The target is guanylate kinase from Mycoplasmatota.

Target sequence: MLVLIGPSASGKTEIAKILIRDFGMKKLVTYTTRPARPGEQDGIDYHFVTVDEFKALDEAEEFVETTFYNGNYYGSRKRDVDMNKVVVLDPSGLNRLCALFGDSIVTVLLETAAETRIARMRMRGDREEDIARRISGDEAVFAPANMRRIDLVVQNNAADLKQLAADIHRFYCERMKKT

Starting antibody Fv, with VH and VL each numbered sequentially: VH: DVQLQESGPSLVKPSQTLSLTCSVTGDSSIIAHLSWIRKFPGNRLEYMGYVNYEDGTNYNPSLKSRISITRDTSKNQYYLDLNSVTTEDTATYYCANYNFDYWGQGTLVTVSA VL: DIVLTQSPATLSVTPGNSVSLSCRASQSIKDLLHWYQQKSHESPRLLIKYAKELQSGIPSRFSGSGSGTDFTLSINSVETEDFGMYFCQQDYSYRKTFGGGTKLEIK

Structure prediction before any mutation:
Amino acid sequence: MLVLIGPSASGKTEIAKILIRDFGMKKLVTYTTRPARPGEQDGIDYHFVTVDEFKALDEAEEFVETTFYNGNYYGSRKRDVDMNKVVVLDPSGLNRLCALFGDSIVTVLLETAAETRIARMRMRGDREEDIARRISGDEAVFAPANMRRIDLVVQNNAADLKQLAADIHRFYCERMKKT
Amino acid sequence: DVQLQESGPSLVKPSQTLSLTCSVTGDSSIIAHLSWIRKFPGNRLEYMGYVNYEDGTNYNPSLKSRISITRDTSKNQYYLDLNSVTTEDTATYYCANYNFDYWGQGTLVTVSA
Amino acid sequence: DIVLTQSPATLSVTPGNSVSLSCRASQSIKDLLHWYQQKSHESPRLLIKYAKELQSGIPSRFSGSGSGTDFTLSINSVETEDFGMYFCQQDYSYRKTFGGGTKLEIK
């Protein structure tokens, strides 16, 4: 499975979308207790479950990790981890997958210059003091010491995201042939 | 380097809410997740839960709905609220980062009538 | 929950001798076992991650071994500053648990 990791405004979510849309990868679909929004489909956007169903899976230790956010539970199921899937995670999720599944997990860090990330945050209307806090906080979260293994580092500065996704997909396919 | 410091009352009455603060000083950029751990009399350690940098939480099920962990990034402070305490909640409370390589000094909270 | 059983509960040693502390898990936890030292009136100090990975600033007389269910913390030539409590901790389950501890004391 491919794990994309990187700070805010690094392009990791857009590259994940390109990998799914254009390179035939599948999304690791998260379980949630949140009600589906208009246009969302069960089994595609999320596995929409009740709180009781979620807690039953949790008690059976079926999840990689669970998080409670904005009144709802979220978790990815261990059995849903697959060789042709991509997921965007934080360092704790990356570390758990590497520990549970070993070399079948390929990890890619997206690095983007702080000035480029700042410019993207300004364009979306973020306040300057919030931008500064986000940059500092992301340096802490995505410090190399917080990640058990990074298999590839990719620079995403003003590059074509489709080309970066193609490069990442090539690396992933070559790495999976050796496992 | 980073320092974590717990603060709050040392004595709480049964049925009240235990409220603690973890203050982060120094290189606060090292702290991405903040966890609470407690040590009971007799040296038993219990993981209580965390709050992450996106306000996502994960709580030990043994605490059910009694626990709340929150943060204020503008103050570099993290908060533990434990509701409806009993004498069995008497412990030394620690805050730590996610990997448990940075710990606060701990604060003893006694729950007594 | 995954139960971690530490033995012995208390270990008395003369400085200069070597010791081994045991942690046994109720199920396989692969290498997701971590070791901590806690001296009197101090917070826990991380010694070893992932069963064997010695942390920065920890003396080389400390080492870890094992995988699966059986884990060992070894201290080669115990020094007077090593006396205190030792805990193992697992995060194979995100419901993290600690062992009951081993007290290392002067003989």

Every structure and binding outcome described here is a computational prediction, not a measurement.

What happens if the first step makes VL R95->D in the starting design?

Prediction: Binding is greatly reduced. In the parent, this CDR-L3 arginine forms a salt bridge with target D58 and hydrogen-bonds to its backbone. The mutant has no reliable pose, plausibly because aspartate sets one negative charge against another. The starting design remains the parent.

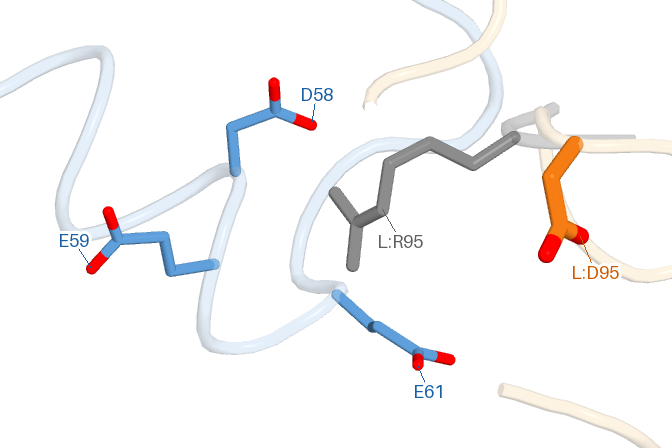
VL R95->D near target D58, E59 and E61, with the old side chain gray, the new one orange and target residues blue. In every panel, a dashed line is a polar contact in that particular model; the text follows the consensus of the predictions, so the two can differ.

How does VH E54->N + VH N58->S fare in CDR-H2?

Prediction: It ranks worse and is dropped. Position 54 only grazes target Y69 either way. VH N58 hydrogen-bonds to both the side chain and backbone of target T66, while serine keeps only the backbone bond. VL Y94 gains a bond to T66, but the shorter serine or the lost charge at 54 may cost more.

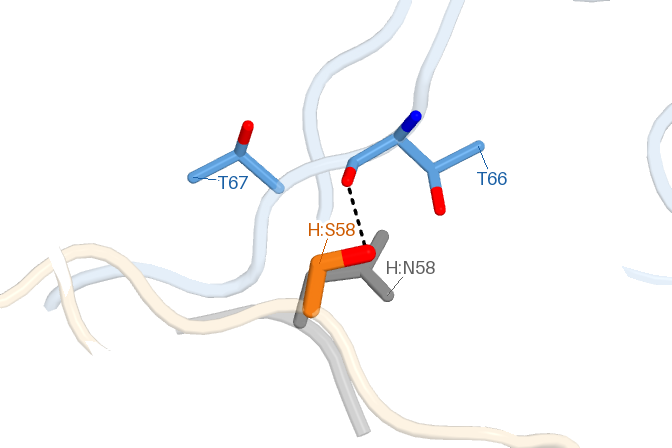
VH N58->S beside target T66 and T67.

What about VH N58->R + VH Y98->H?

Prediction: The effect is strongly negative, so the parent stays. No dependable pose emerges. The mutations replace the asparagine that holds target T66 and the CDR-H3 tyrosine that bonds to target E65 and rests against S92. Arginine may be too long, or histidine too short.

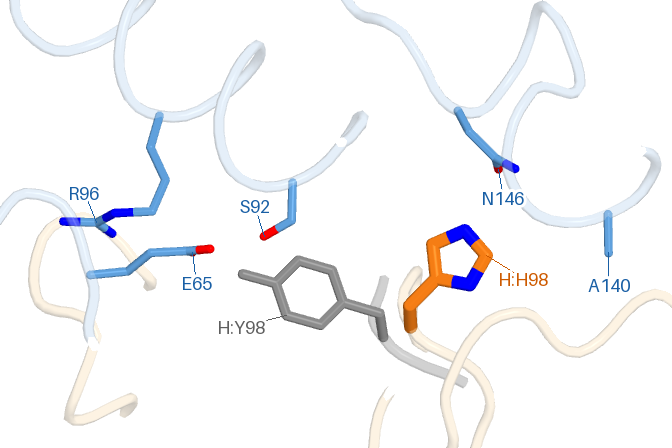
VH Y98->H with target E65, S92, R96, A140 and N146.

What does VH I30->T + VH N99->D do?

Prediction: Binding is improved, and this becomes the parent. In CDR-H1, isoleucine hardly reaches target A140, whereas the smaller threonine settles against that helical residue. In CDR-H3, position 99 goes from brushing target N146 to having no lasting contact. VH H33 also gains a hydrogen bond to target S92. A closer CDR-H1 fit may be the reason, but neither mutation is tested alone.

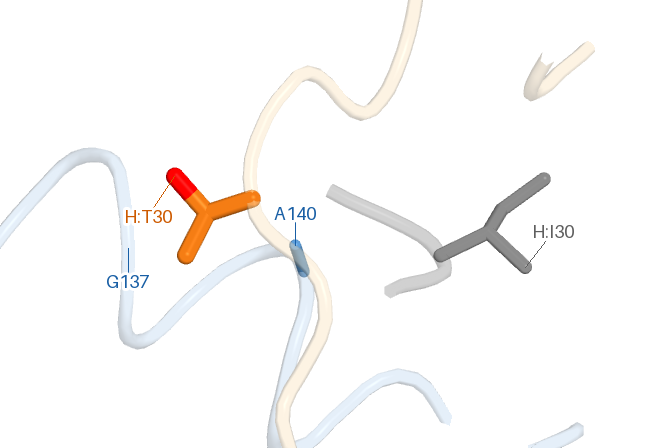
VH I30->T near target G137 and A140, with the old binder laid onto the new pose.

What follows from VH N58->S + VL L32->A?

Prediction: The pair is expected to hurt badly and is discarded. The complex cannot be placed with confidence. In the parent, VH N58 holds target T66, and L32 in CDR-L1 lies against target A99. Trimming both may loosen a polar and a hydrophobic anchor at once.

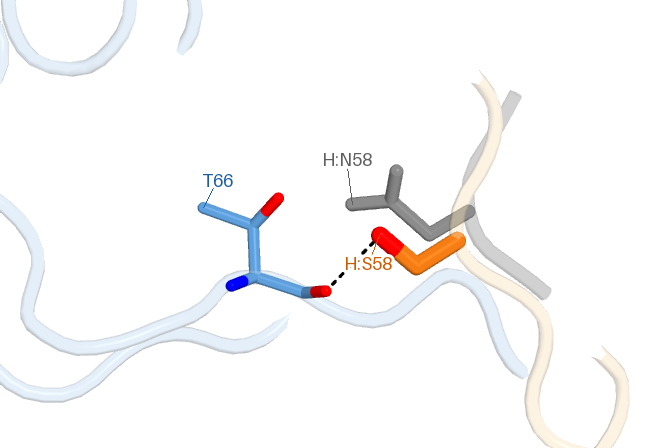
VH N58->S next to target T66.

How does VH G56->S + VH Y98->F compare with the parent?

Prediction: Affinity is lower, and the parent stands. Serine in CDR-H2 meets target T67 and Y69, on a strand that glycine only skims. Phenylalanine rests on target S92 just as tyrosine does. VL D31 gains a salt bridge to target R148, while VH H33 loses its bond to S92. These mixed changes do not clearly explain the result.

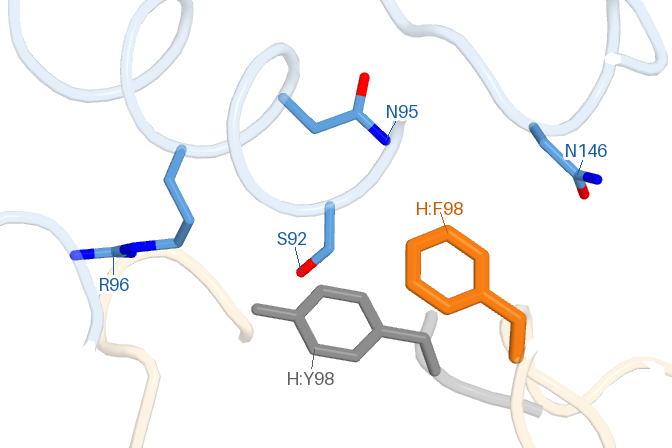
VH Y98->F among target S92, N95, R96 and N146.

What does VH A32->F bring to CDR-H1?

Prediction: The effect is positive, and the mutation is carried forward. Alanine touches only target V141, while phenylalanine spans P91, S92, V141 and N146. VH Y98 gains a hydrogen bond to target N95, although VH H33 loses its bond to S92. The ring probably fills space between these helical segments that a methyl group leaves open.

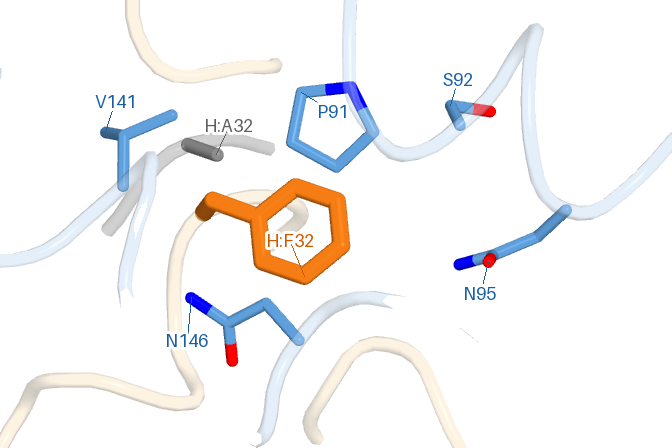
VH A32->F with target P91, S92, N95, V141 and N146.

And VL Y92->V in CDR-L3?

Prediction: It ranks far worse and is not kept. Valine preserves the backbone hydrogen bond to target R96 but loses tyrosine's packing against L100, and VH Y98 lets go of target N95. New polar contacts, from VH Y50 to target E65 and from VL D91 to target R96, do not compensate. The ring's reach over L100 seems to matter.

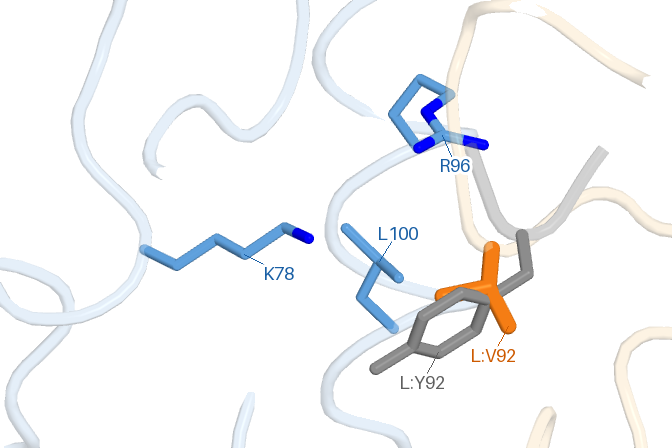
VL Y92->V near target K78, R96 and L100.

What is the effect of VH H33->N?

Prediction: Binding is reduced, so histidine stays. Asparagine hydrogen-bonds to target S92, which histidine only brushes in this parent. VH Y50 and Y98 both gain bonds to target E65, while Y98 loses its bond to N95. That loss may matter, but the contacts give no clear explanation. More hydrogen bonds need not mean a better design.

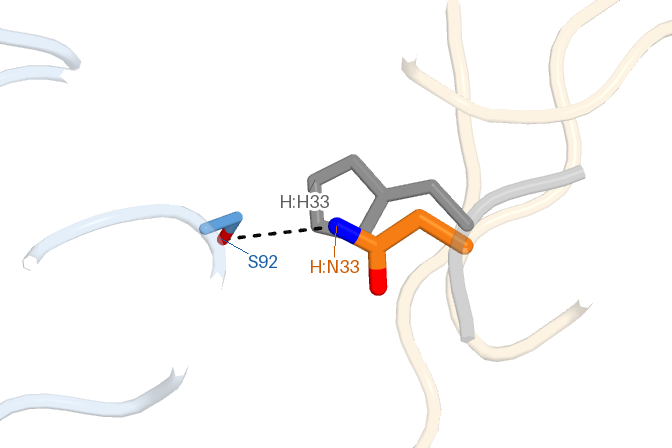
VH H33->N beside target S92.

Where does VH Y50->K + VH Y53->Q lead?

Prediction: The effect is negative, and the parent is retained. VH Y50 hydrogen-bonds to target T67, whereas lysine only grazes E65 and S92. Glutamine at 53 keeps the contact with target V141 but loses D90. Flexible polar chains probably cover this surface less well than rings do, though either mutation could be responsible.

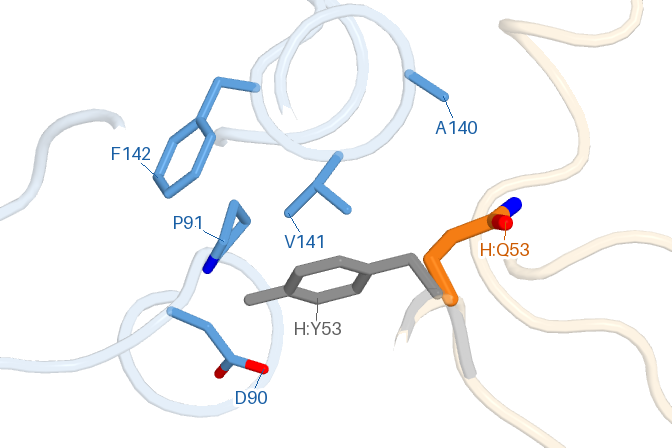
VH Y53->Q with target D90, P91, A140, V141 and F142.

What happens with VH Y98->K + VL L32->N?

Prediction: Affinity is much lower, and both are dropped. Lysine gives up tyrosine's packing on target S92 and its bond to N95, making only faint contact with N95 and N146. Asparagine trades leucine's hydrophobic contact with target A99 for a bond to R148. VH F32 also comes away from target P91 and S92, which suggests that the neighbouring ring at 98 helps seat it.

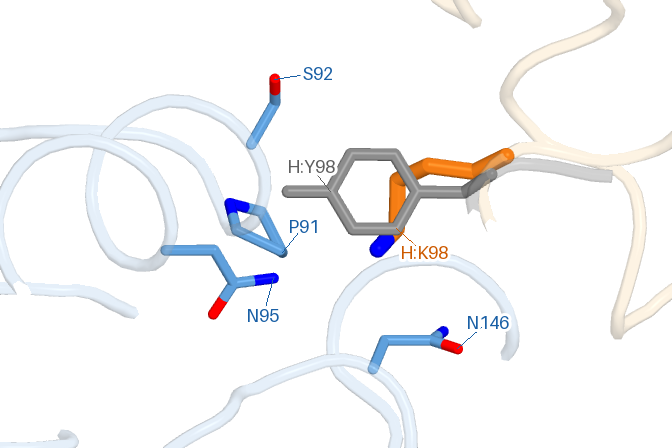
VH Y98->K near target P91, S92, N95 and N146.

How does VH F32->A + VH N58->S turn out?

Prediction: This step ranks much worse, leaving the parent in place. Alanine retreats to target V141 alone, and serine again holds only the backbone of target T66. VH Y98 loses target N95, while VH H33 regains S92 and VH Y50 engages E65. The result fits the earlier benefit of phenylalanine, though serine may add to the loss.

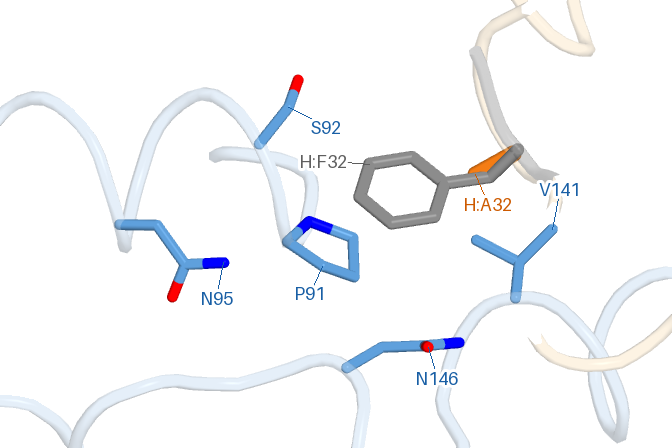
VH F32->A with target P91, S92, N95, V141 and N146.

What comes of VH G56->A + VL S93->G?

Prediction: The pair is expected to help, and it forms the new parent. Alanine turns a glancing approach into packing against target T67 and Y69. In CDR-L3, glycine gives up serine's bond to target E61 and barely meets R96. VL Y94 shifts from target E65 to E61, while VH F32 loses N146 and VH Y53 loses D90. The added methyl or a more flexible loop could explain the gain. Serine at 56 reached the same residues in a pair that ranked worse, so that contact alone is no guarantee.

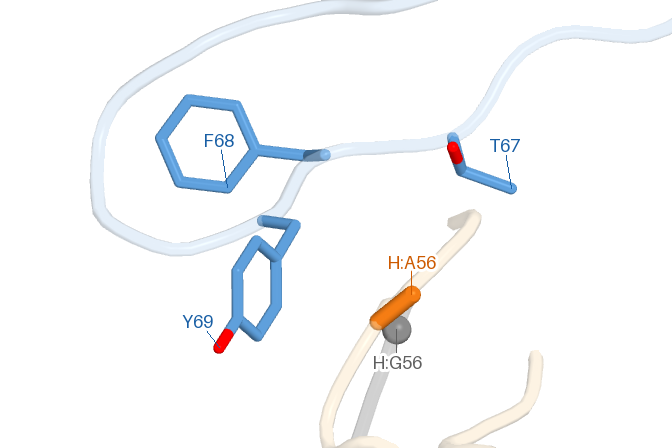
VH G56->A against target T67, F68 and Y69.

What does VH Y98->Q do?

Prediction: It ranks worse and is set aside. Tyrosine lies against target S92 and N146 and bonds to N95, whereas glutamine only skims N146. VH T30 loses target G137, VH F32 loses D90, and VH E54 ends up near the like charge of D90. Glutamine can hydrogen-bond, but apparently cannot replace the ring's shape and reach.

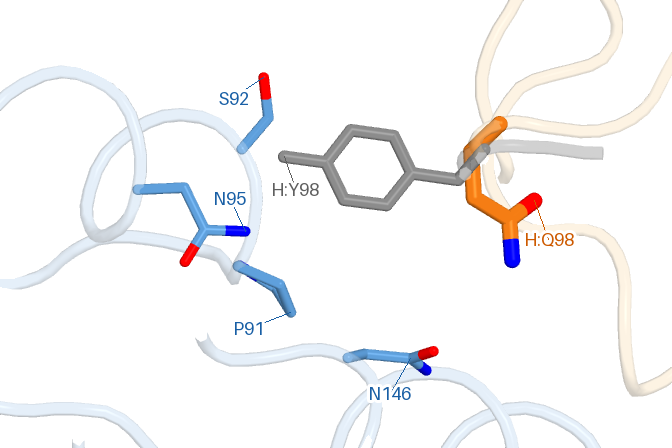
VH Y98->Q among target P91, S92, N95 and N146.

The best design carries VH I30->T + VH A32->F + VH G56->A + VH N99->D + VL S93->G. It has a confidently modelled interface and ranks far better than the start in predicted binding.

Final sequence: VH: DVQLQESGPSLVKPSQTLSLTCSVTGDSSTIFHLSWIRKFPGNRLEYMGYVNYEDATNYNPSLKSRISITRDTSKNQYYLDLNSVTTEDTATYYCANYDFDYWGQGTLVTVSA VL: DIVLTQSPATLSVTPGNSVSLSCRASQSIKDLLHWYQQKSHESPRLLIKYAKELQSGIPSRFSGSGSGTDFTLSINSVETEDFGMYFCQQDYGYRKTFGGGTKLEIK

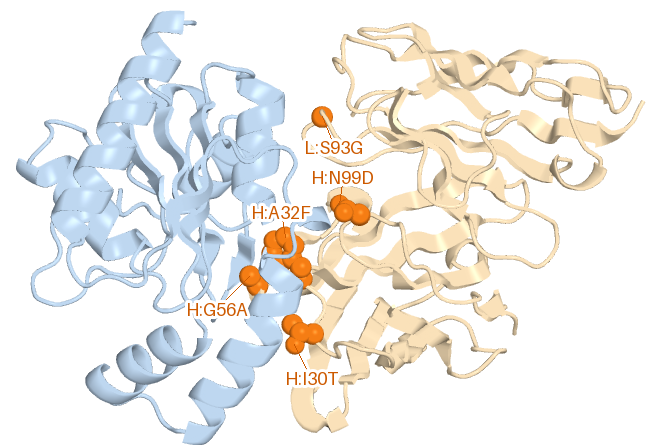
The final complex, with the target pale blue, the binder pale orange and side chains that differ from the start as orange spheres.

So what does this target want? The predictions favor aromatic rings against its helices: phenylalanine at VH 32 over target D90, P91, S92 and V141, tyrosine at VH 98 reaching S92, N95 and N146, and tyrosine at VL 92 over A99 and L100. Single mutations support each of these, and also favor keeping VH H33. VL 95 does far better as arginine than as aspartate, although its early salt bridge to target D58 is not among the final contacts.

Evidence from paired mutations is less direct. It favors threonine at VH 30 against target G137 and A140, alanine at VH 56 against T67 and Y69, asparagine at VH 58 for T66, leucine at VL 32 for A99, and tyrosines at VH 50 and 53. VH D99 and VL G93 belong to successful pairs, but their own contributions are unknown. The final model also pairs the VH T57 backbone with target F68, places VL Y94 on D58, E61 and F63, and forms salt bridges from VH E54 to target R134 and from VL D31 to target R148.

The predictions argue against placing an acid next to target D58, shrinking the interface rings or replacing them with flexible polar chains, and giving up packing for an extra hydrogen bond.